The target is a DUF6957 domain-containing protein from Pseudomonas, possibly one domain of it. The site is largely helical, with neighboring loops and strands.

Target sequence: MKKSNVTDTELLGDLFYGAAHIVGGSRLADDELISVASDTFKERHFCVVRHWMLLDVLPPPSIEQDIKAQGLETTILFAQLMVFDSQNKHRPGESVLSGYQRDLDGCIFESKDTLYILAGRGARKHVSVPAVAALHEYLLGLVK

The binder is an antibody Fv, starting as: VH: QITLKESGPTLVKPTQTLTLTCTFSGFADRTRVIDVSWIRQPPGKALEWLASIDPEGIKFYNPSLKSRLTVTKDTSKNQVVLTMTNMDPVDTATYYCARMVLFLFYYWGQGTLVTVSS VL: DIQMTQSPSSLSTSVGDRVTITCRASQDIDIYVAWYQQKPGKAPKLLIYDADSLQSGVASRFSGSGSGTDFTFTISSLQPEDVATYFCQQIDDLPITFGQGTKLEIK

This is the structural model for those sequences.
């Protein structure tokens, strides 16, 4: 009997299609979001994204506290659609995965180096560490 | 397939600084999602975690070695660099880089043996 | 720092035998143990995480069990390709620590 209790395909299936809480983002149009964000954040790296998910990663509690001691949460952002990247690090239409959350205020997800403007409706769910590893492999395969 | 390869000197004299490079391939310039760790194994001893760095440059160091270690990354070259100062014969080991998610090391490089002797 | 004490340090058995390797943590680490296989001259390979969960692509003859401080890694029927060193890792807290390894050989 093969004990691959949860394969990468199954982990990704649950991540993409499993249950999640619906979360609202900005209702502004993309051009308006870009304009407002450009004026507000100026030289800060910001992105406007759609079809996004906030992924609450479930590590061992002591590891979570070690991450929190650095001013972070073990929450990451996955977005299927990059609308705009102020520093052109991602092309429009690409998927993106953020670093760990430093702050989440309204529709702005902040990692260490980047502000993500959450446009439209998204989702939020708990994910396992192996599910995040599977997502990493999936995203890297898309760019090959 | 994402591959990792350690490179650097195989022989270092005591007191010198070791610089090792972990080079990885298989992902686009614009997608930088990999956390990388350095782990070493002295001959006949347990593996020892040294340092980790995330895609945005957030770093974690083994406290017992923190004063001697620096980990940095160069995303333009798909490289992570480990620097370890004041090498001693006890630092002779095979040095690995590995990809991780929150310290689960799911893919490792082949390792490189570094010998510290005069 | 969490110490991982692994036993035995080496083991020689026959093809088809059941192999059991243990790790003991110096404190309660819940289920936060991973197990790795390292064949001679090769990179380590993740086999098991969270004490008993099999990594994708790993043969079903490998299994793990335990919680708290005592953990067991098992090969149900040893195959020739299983000659390797096996080691545990705690992932409960920093600094990350490993068992010293068990060298598995075939008689």
């Amino acid at each position: 009997m093969k004990k691959s209790n949860v394969t990468d395909t199954e982990l990704l299936g649950d991540l993409f299609y499993g249950a999640a809480h619906i979360v609202g983002g900005s209702r502004l149009a993309d051009d308006e979001l870009i304009s407002v964000a450009s004026d507000t954040f100026k030289e800060r790296h910001f992105c406007v994204v759609r079809h996004w998910m906030l992924l609450d990663v479930l590590p061992p509690p002591s590891i979570e506290q070690d991450i929190k001691a650095q001013g972070l949460e073990t929450t990451i952002l996955f977005a299927q659609l990059m609308v705009f990247d102020s520093q052109n690090k991602h092309r429009p239409g690409e998927s993106v995965l953020s670093g760990y959350q430093r702050d989440l205020d309204g529709c702005i997800f902040e990692s260490k180096d980047t502000l993500y403007i959450l446009a439209g409706r998204g989702a939020r769910k708990h994910v396992s560490v192996p599910a995040v590893a599977a997502l990493h492999e999936y995203l890297l395969g898309l760019v090959k | 397939q994402i591959t990792l390869k350690e490179s650097g000197p195989t022989l270092v004299k005591p007191t010198q600084t070791l610089t090792l490079t972990c080079t990885f391939s298989g992902f686009a310039d614009r997608t930088r999602v990999i956390d990388v760790s350095w782990i070493r194994q002295p001959p006949g001893k347990a593996l020892e975690w040294l340092a980790s760095i995330d895609p945005e440059g957030i770093k974690f160091y083994n406290p017992s070695l923190k004063s001697r270690l620096t980990v940095t990354k160069d995303t333009s070259k798909n490289q992570v660099v480990l620097t370890m100062t004041n090498m001693d014969p006890v630092d002779t080991a095979t040095y690995y880089c590995a990809r991780m998610v929150l310290f689960l090391f799911y893919y490792w490089g082949q390792g490189t043996l570094v010998t510290v002797s005069s | 720092d969490i110490q991982m004490t692994q036993s035995p340090s080496s083991l020689s058995t026959s093809v088809g035998d059941r192999v059991t390797i243990t790790c003991r943590a110096s404190q309660d680490i819940d289920i936060y143990v991973a197990w790795y296989q390292q064949k001679p001259g090769k990179a380590p390979k993740l086999l098991i995480y969270d004490a008993d969960s099999l990594q994708s692509g790993v043969a079903s003859r490998f299994s793990g069990s335990g919680s708290g401080t005592d953990f067991t890694f098992t090969i149900s029927s040893l195959q020739p390709e299983d000659v390797a060193t096996y080691f545990c890792q705690q992932i409960d807290d920093l600094p990350i620590t490993f068992g010293q390894g068990t060298k598995l050989e075939i008689k």

Numbering is sequential along each chain. Binder residues are marked VH or VL, and unmarked residues are the target's. All structures and binding effects here are model predictions, and experiments might show otherwise. Each candidate mutates the working design, the best so far, and replaces it only by improving on it.

Problem: Is VH T31P/L104G with VL D93S predicted to outperform the working design at binding?

Solution: No, it underperforms badly. VH L104 originally rests on V129 and VL D93 on S62, while VH T31 has no steady contact. The candidate cannot be placed reliably on the target, leaving the cause open.

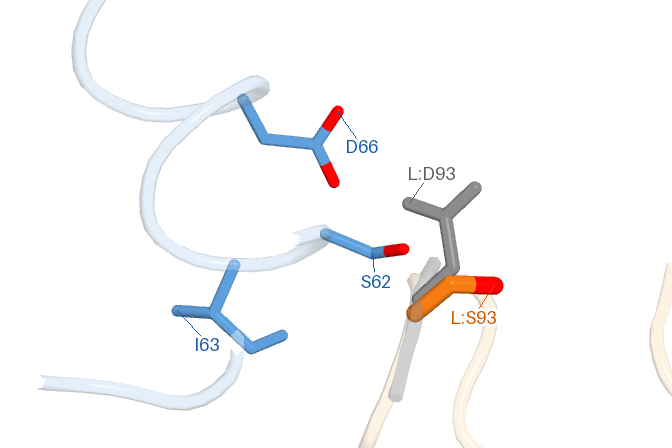
VL D93S, with the old side chain gray, the new one orange, and target residues S62, I63 and D66 blue. Throughout, dashed lines are the polar contacts of just the one model drawn; the text follows the consensus of the predictions, so the two can differ.

Problem: If VH V101I and VL Y32M were the only differences, would predicted binding remain the same?

Solution: No, it would decrease sharply. VH V101 sits against V129, V132 and A133, and VL Y32 against P60 and P61. Crowding or the loss of aromatic packing on proline could matter, but no dependable complex emerges to show it.

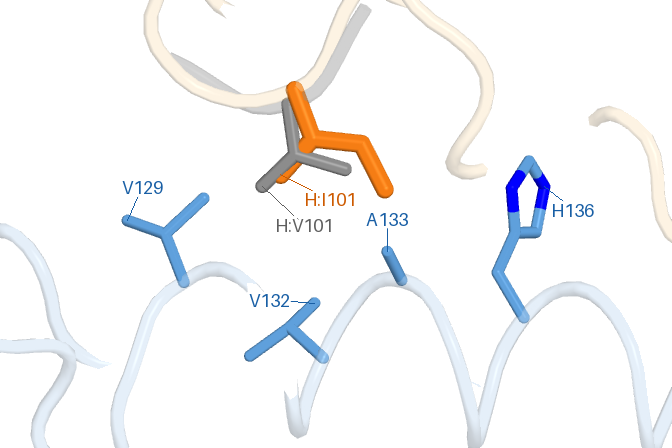
VH V101I beside V129, V132, A133 and H136.

Problem: Is VH L104G/Y106A predicted to bind worse than the working design?

Solution: Yes, far worse. The mutations remove the leucine touching V129 and the tyrosine that meets A133 and hydrogen-bonds to H136. Lost packing is a plausible cause, though the candidate's placement is uncertain.

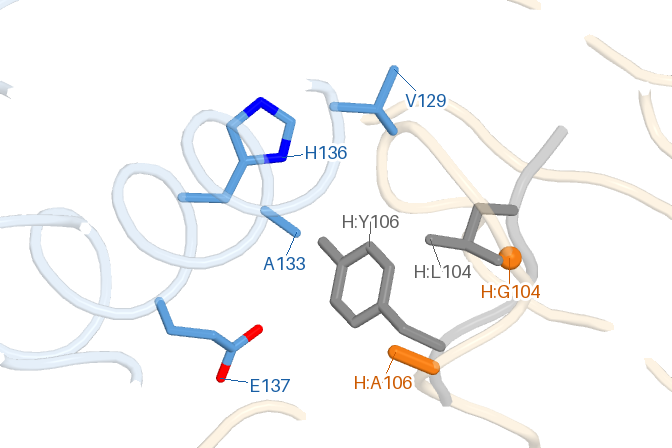
VH L104G/Y106A, overlaid on the working design's pose, near V129, A133, H136 and E137.

Problem: Does VH I58L outperform the working design in predicted binding?

Solution: Yes, and it becomes the working design. The side chain keeps L72 and trades K112 for Q70 and Y100. Branching farther from the backbone, leucine presumably fits well enough to offset losses elsewhere, including the hydrogen bond from VH Y106 to H136.

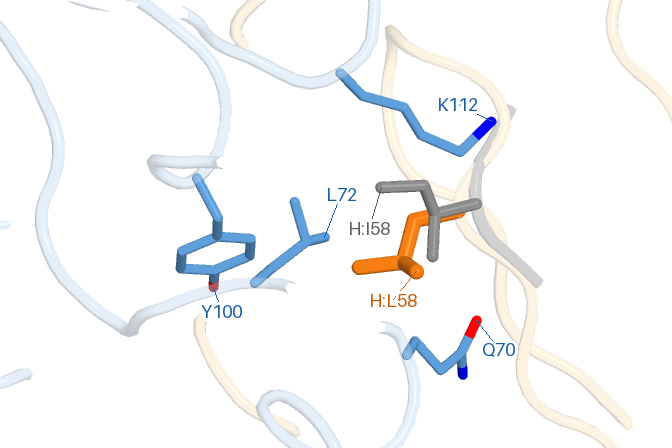
VH I58L among Q70, L72, Y100 and K112.

Problem: With only VH A28P and VL D93A added, would predicted binding remain the same?

Solution: Yes, roughly, so neither is kept. Proline grazes L140, where alanine has no steady contact. VL D93A removes a negative charge near D66 but loosens contact with S62, effects that may cancel.

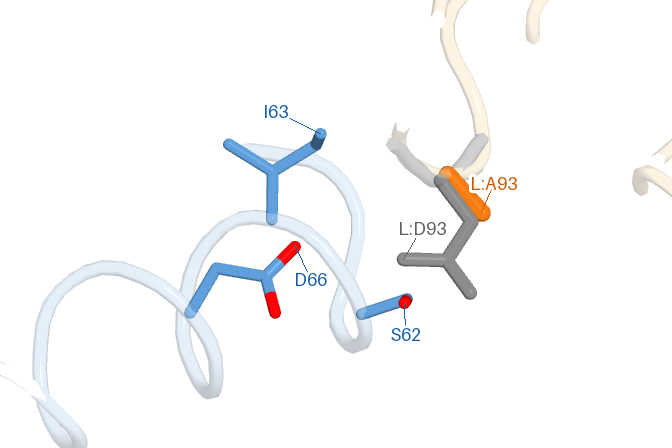
VL D93A near S62, I63 and D66.

Problem: Is VH F103V with VL S56Y expected to bind worse than the working design?

Solution: Yes, much worse. VH F103 lies against I63, whereas VL S56 only skims V6, T7 and D8. Valine may be too short to cover I63, but without a trustworthy pose either mutation could be responsible.

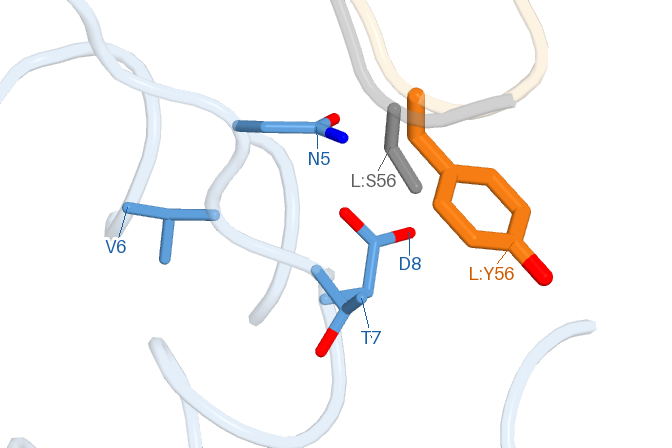
VL S56Y alongside N5, V6, T7 and D8.

Problem: Does VH V33I/V101Y with VL I91Y outperform the working design in modelled binding?

Solution: Yes, and all three mutations carry forward. VH Y101 retains V129, V132 and H136 but leaves A133. VH I33 keeps L140 and gains L139, giving up L97 and H136, backbone hydrogen bond included. VL Y91, like isoleucine, merely brushes P60 and I63. Larger side chains may fill this mostly nonpolar surface better, but no mutation is isolated.

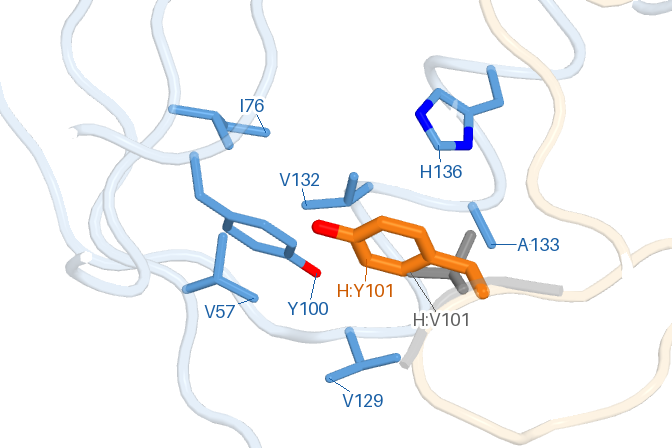
VH V101Y with surrounding residues including V129, V132, A133 and H136.

Problem: If VH L102M and VL D93A were the only differences, would computed binding remain the same?

Solution: No, it would increase, and both are kept. Flexible methionine adds I67 and Y100 to leucine's contacts with P59 and V129. VL D93A again sheds the charge near D66 and eases off S62. Its earlier neutral showing points toward methionine as the cause, though that candidate differs elsewhere too.

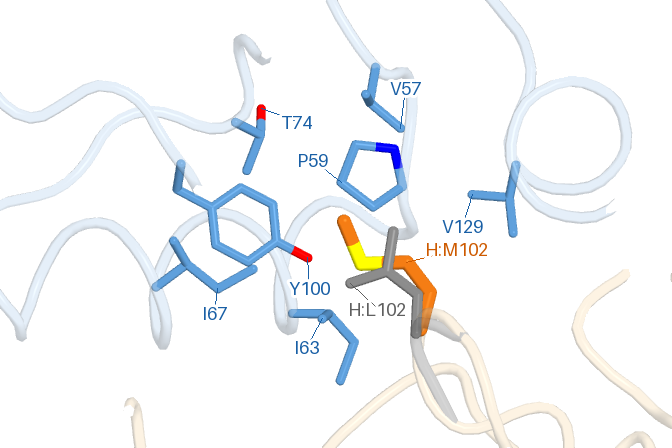
VH L102M amid residues including P59, I67, Y100 and V129.

Problem: Is VH M102W/F103Y predicted to bind worse than the working design?

Solution: Yes, by a wide margin. Tryptophan keeps methionine's partners and adds V57, I63 and T74, while VH Y103 stays on I63. However, VH I33 loses L139, VH I34 loses L140 and VH Y101 loses V129. Added bulk may displace its neighbors, so a residue touching more need not help.

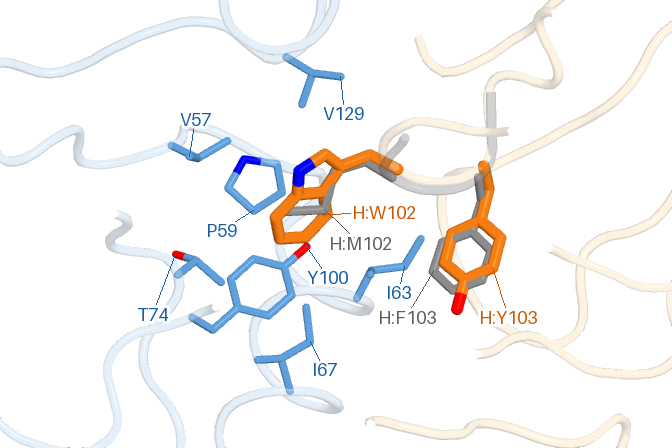
VH M102W/F103Y with V57, P59, I63, I67, T74, Y100 and V129.

Problem: Is VH E56D/Y101H expected to outperform the working design at binding?

Solution: No, it falls far short. VH E56 hydrogen-bonds to S111 and the backbone of K112 and D113. Aspartate, probably too short, loses these bonds yet stays near negatively charged D113. Histidine keeps tyrosine's partners but may also contribute.

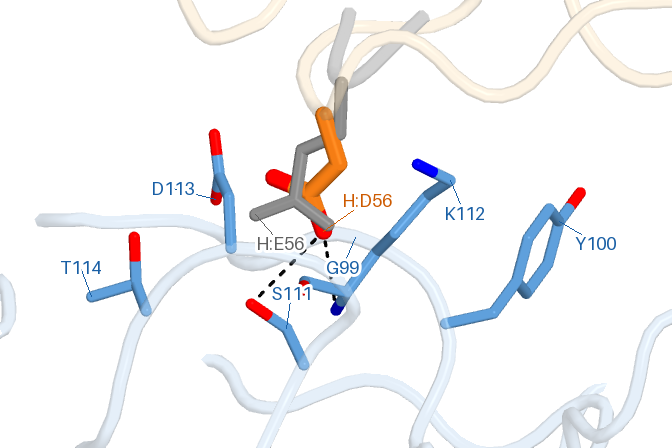
VH E56D near residues including G99, S111, K112 and D113.

Problem: With only VH D35E and VL L94F added, would predicted binding remain the same?

Solution: No, it would decrease. VL F94 covers I63 and D66 as leucine does, and VH E35 grazes Y100 as well as H136. Elsewhere, VL gains packing on P60 and P61, while VH K59 loses its backbone hydrogen bond to Q70. These mixed changes offer no clear explanation.

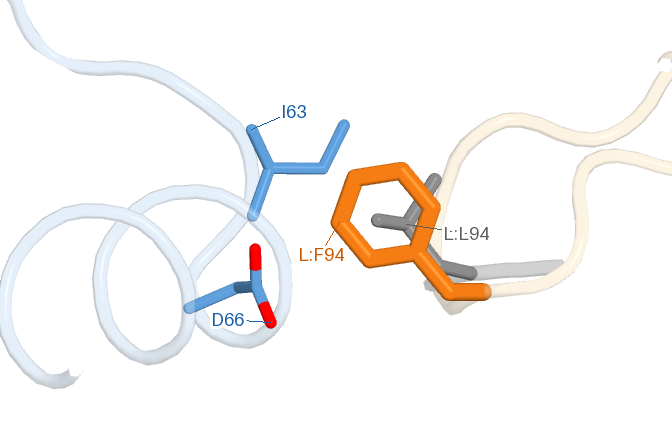
VL L94F beside I63 and D66.

Problem: Is VH Y101L with VL Y32V/L94Y worse than the working design in predicted binding?

Solution: Yes, far worse. Both VL positions keep their partners, but VH L101 exchanges V129 and V132 for A133 and E137. VH M102 also shifts, abandoning P59, I67 and Y100. The tyrosine ring may help hold this loop in place.

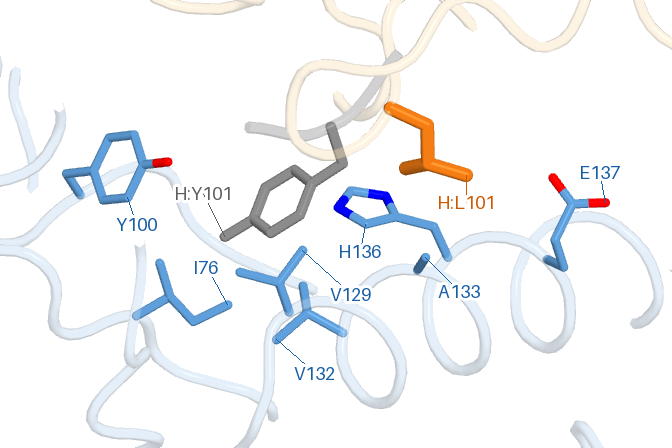
VH Y101L with residues including V129, V132, A133, H136 and E137.

Problem: Does VH E56Y/R99N/Y101F outperform the working design in computed binding?

Solution: No, it underperforms greatly. VH Y56 bonds to the L97 backbone instead of the S111–D113 turn, and VH R99N erases the salt bridge to E137. VH F101 preserves tyrosine's contacts and adds V57, making the polar losses the likelier cause.

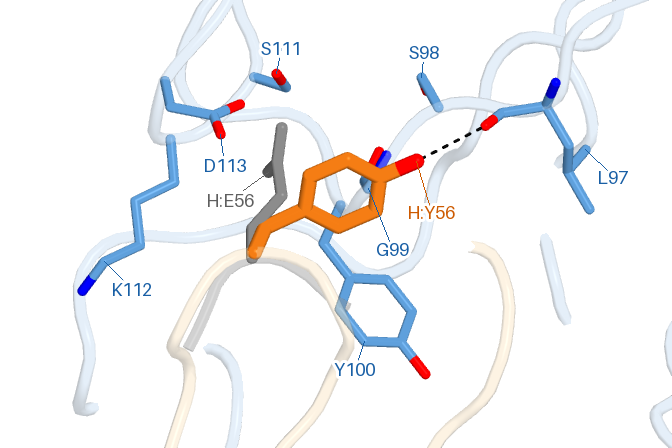
VH E56Y near L97–Y100 and S111–D113.

Problem: If VL S53N/Y91L/A93L were the only difference, would predicted binding remain the same?

Solution: No, it would drop steeply. Before and after, these positions touch the target only lightly, around K3, P60, S62 and I63. VH F60 loses D66, while VL D92 gains a backbone hydrogen bond to S62. The contacts do not explain so large a fall.

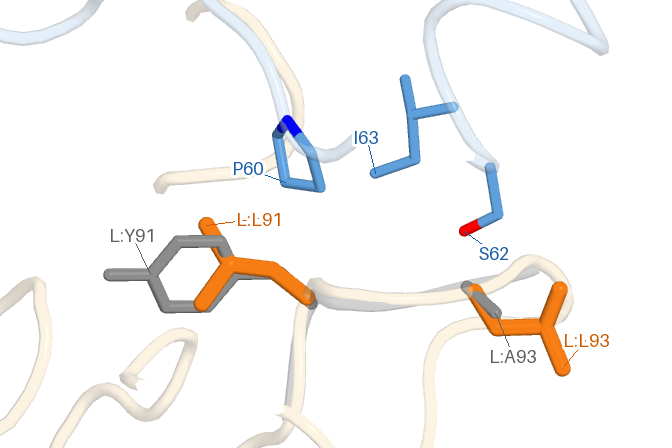
VL Y91L/A93L beside P60, S62 and I63.

The best design overall carries VH V33I/I58L/V101Y/L102M and VL I91Y/D93A. It is predicted to bind far better than the start, with a confidently modelled interface.

Final sequence: VH: QITLKESGPTLVKPTQTLTLTCTFSGFADRTRIIDVSWIRQPPGKALEWLASIDPEGLKFYNPSLKSRLTVTKDTSKNQVVLTMTNMDPVDTATYYCARMYMFLFYYWGQGTLVTVSS VL: DIQMTQSPSSLSTSVGDRVTITCRASQDIDIYVAWYQQKPGKAPKLLIYDADSLQSGVASRFSGSGSGTDFTFTISSLQPEDVATYFCQQYDALPITFGQGTKLEIK

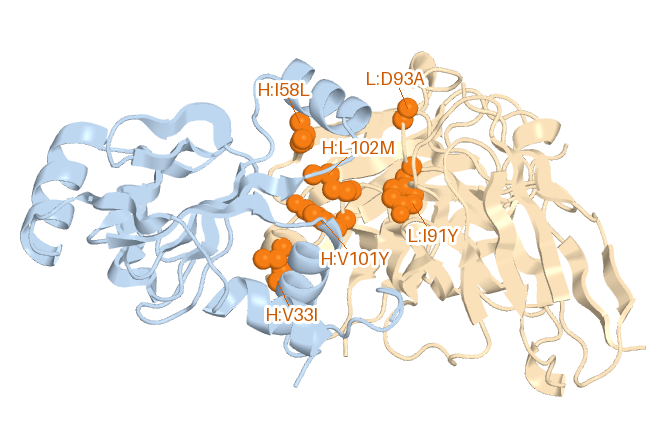
The final complex, with the target pale blue, the binder pale orange and side chains that differ from the start as orange spheres.

The predictions favor a closely fitted hydrophobic center: tyrosine at VH 101 against V129, V132 and H136, methionine at VH 102 reaching P59, I67 and Y100, and leucine at VH 58 by L72. Around it, VH I33 and VH I34 cover L140, while VH F103 and VL L94 cover I63. They also favor keeping long polar anchors, VH E56 for the S111–D113 turn and VH R99 for E137.

They disfavor candidates that replace those anchors, enlarge VH 102 or VL 94, or trim VH 103, VH 104, VH 106 or the tyrosines at VH 101, VL 32 and VL 91. Only VH I58L is tested alone, so the other preferences are inferred from combinations.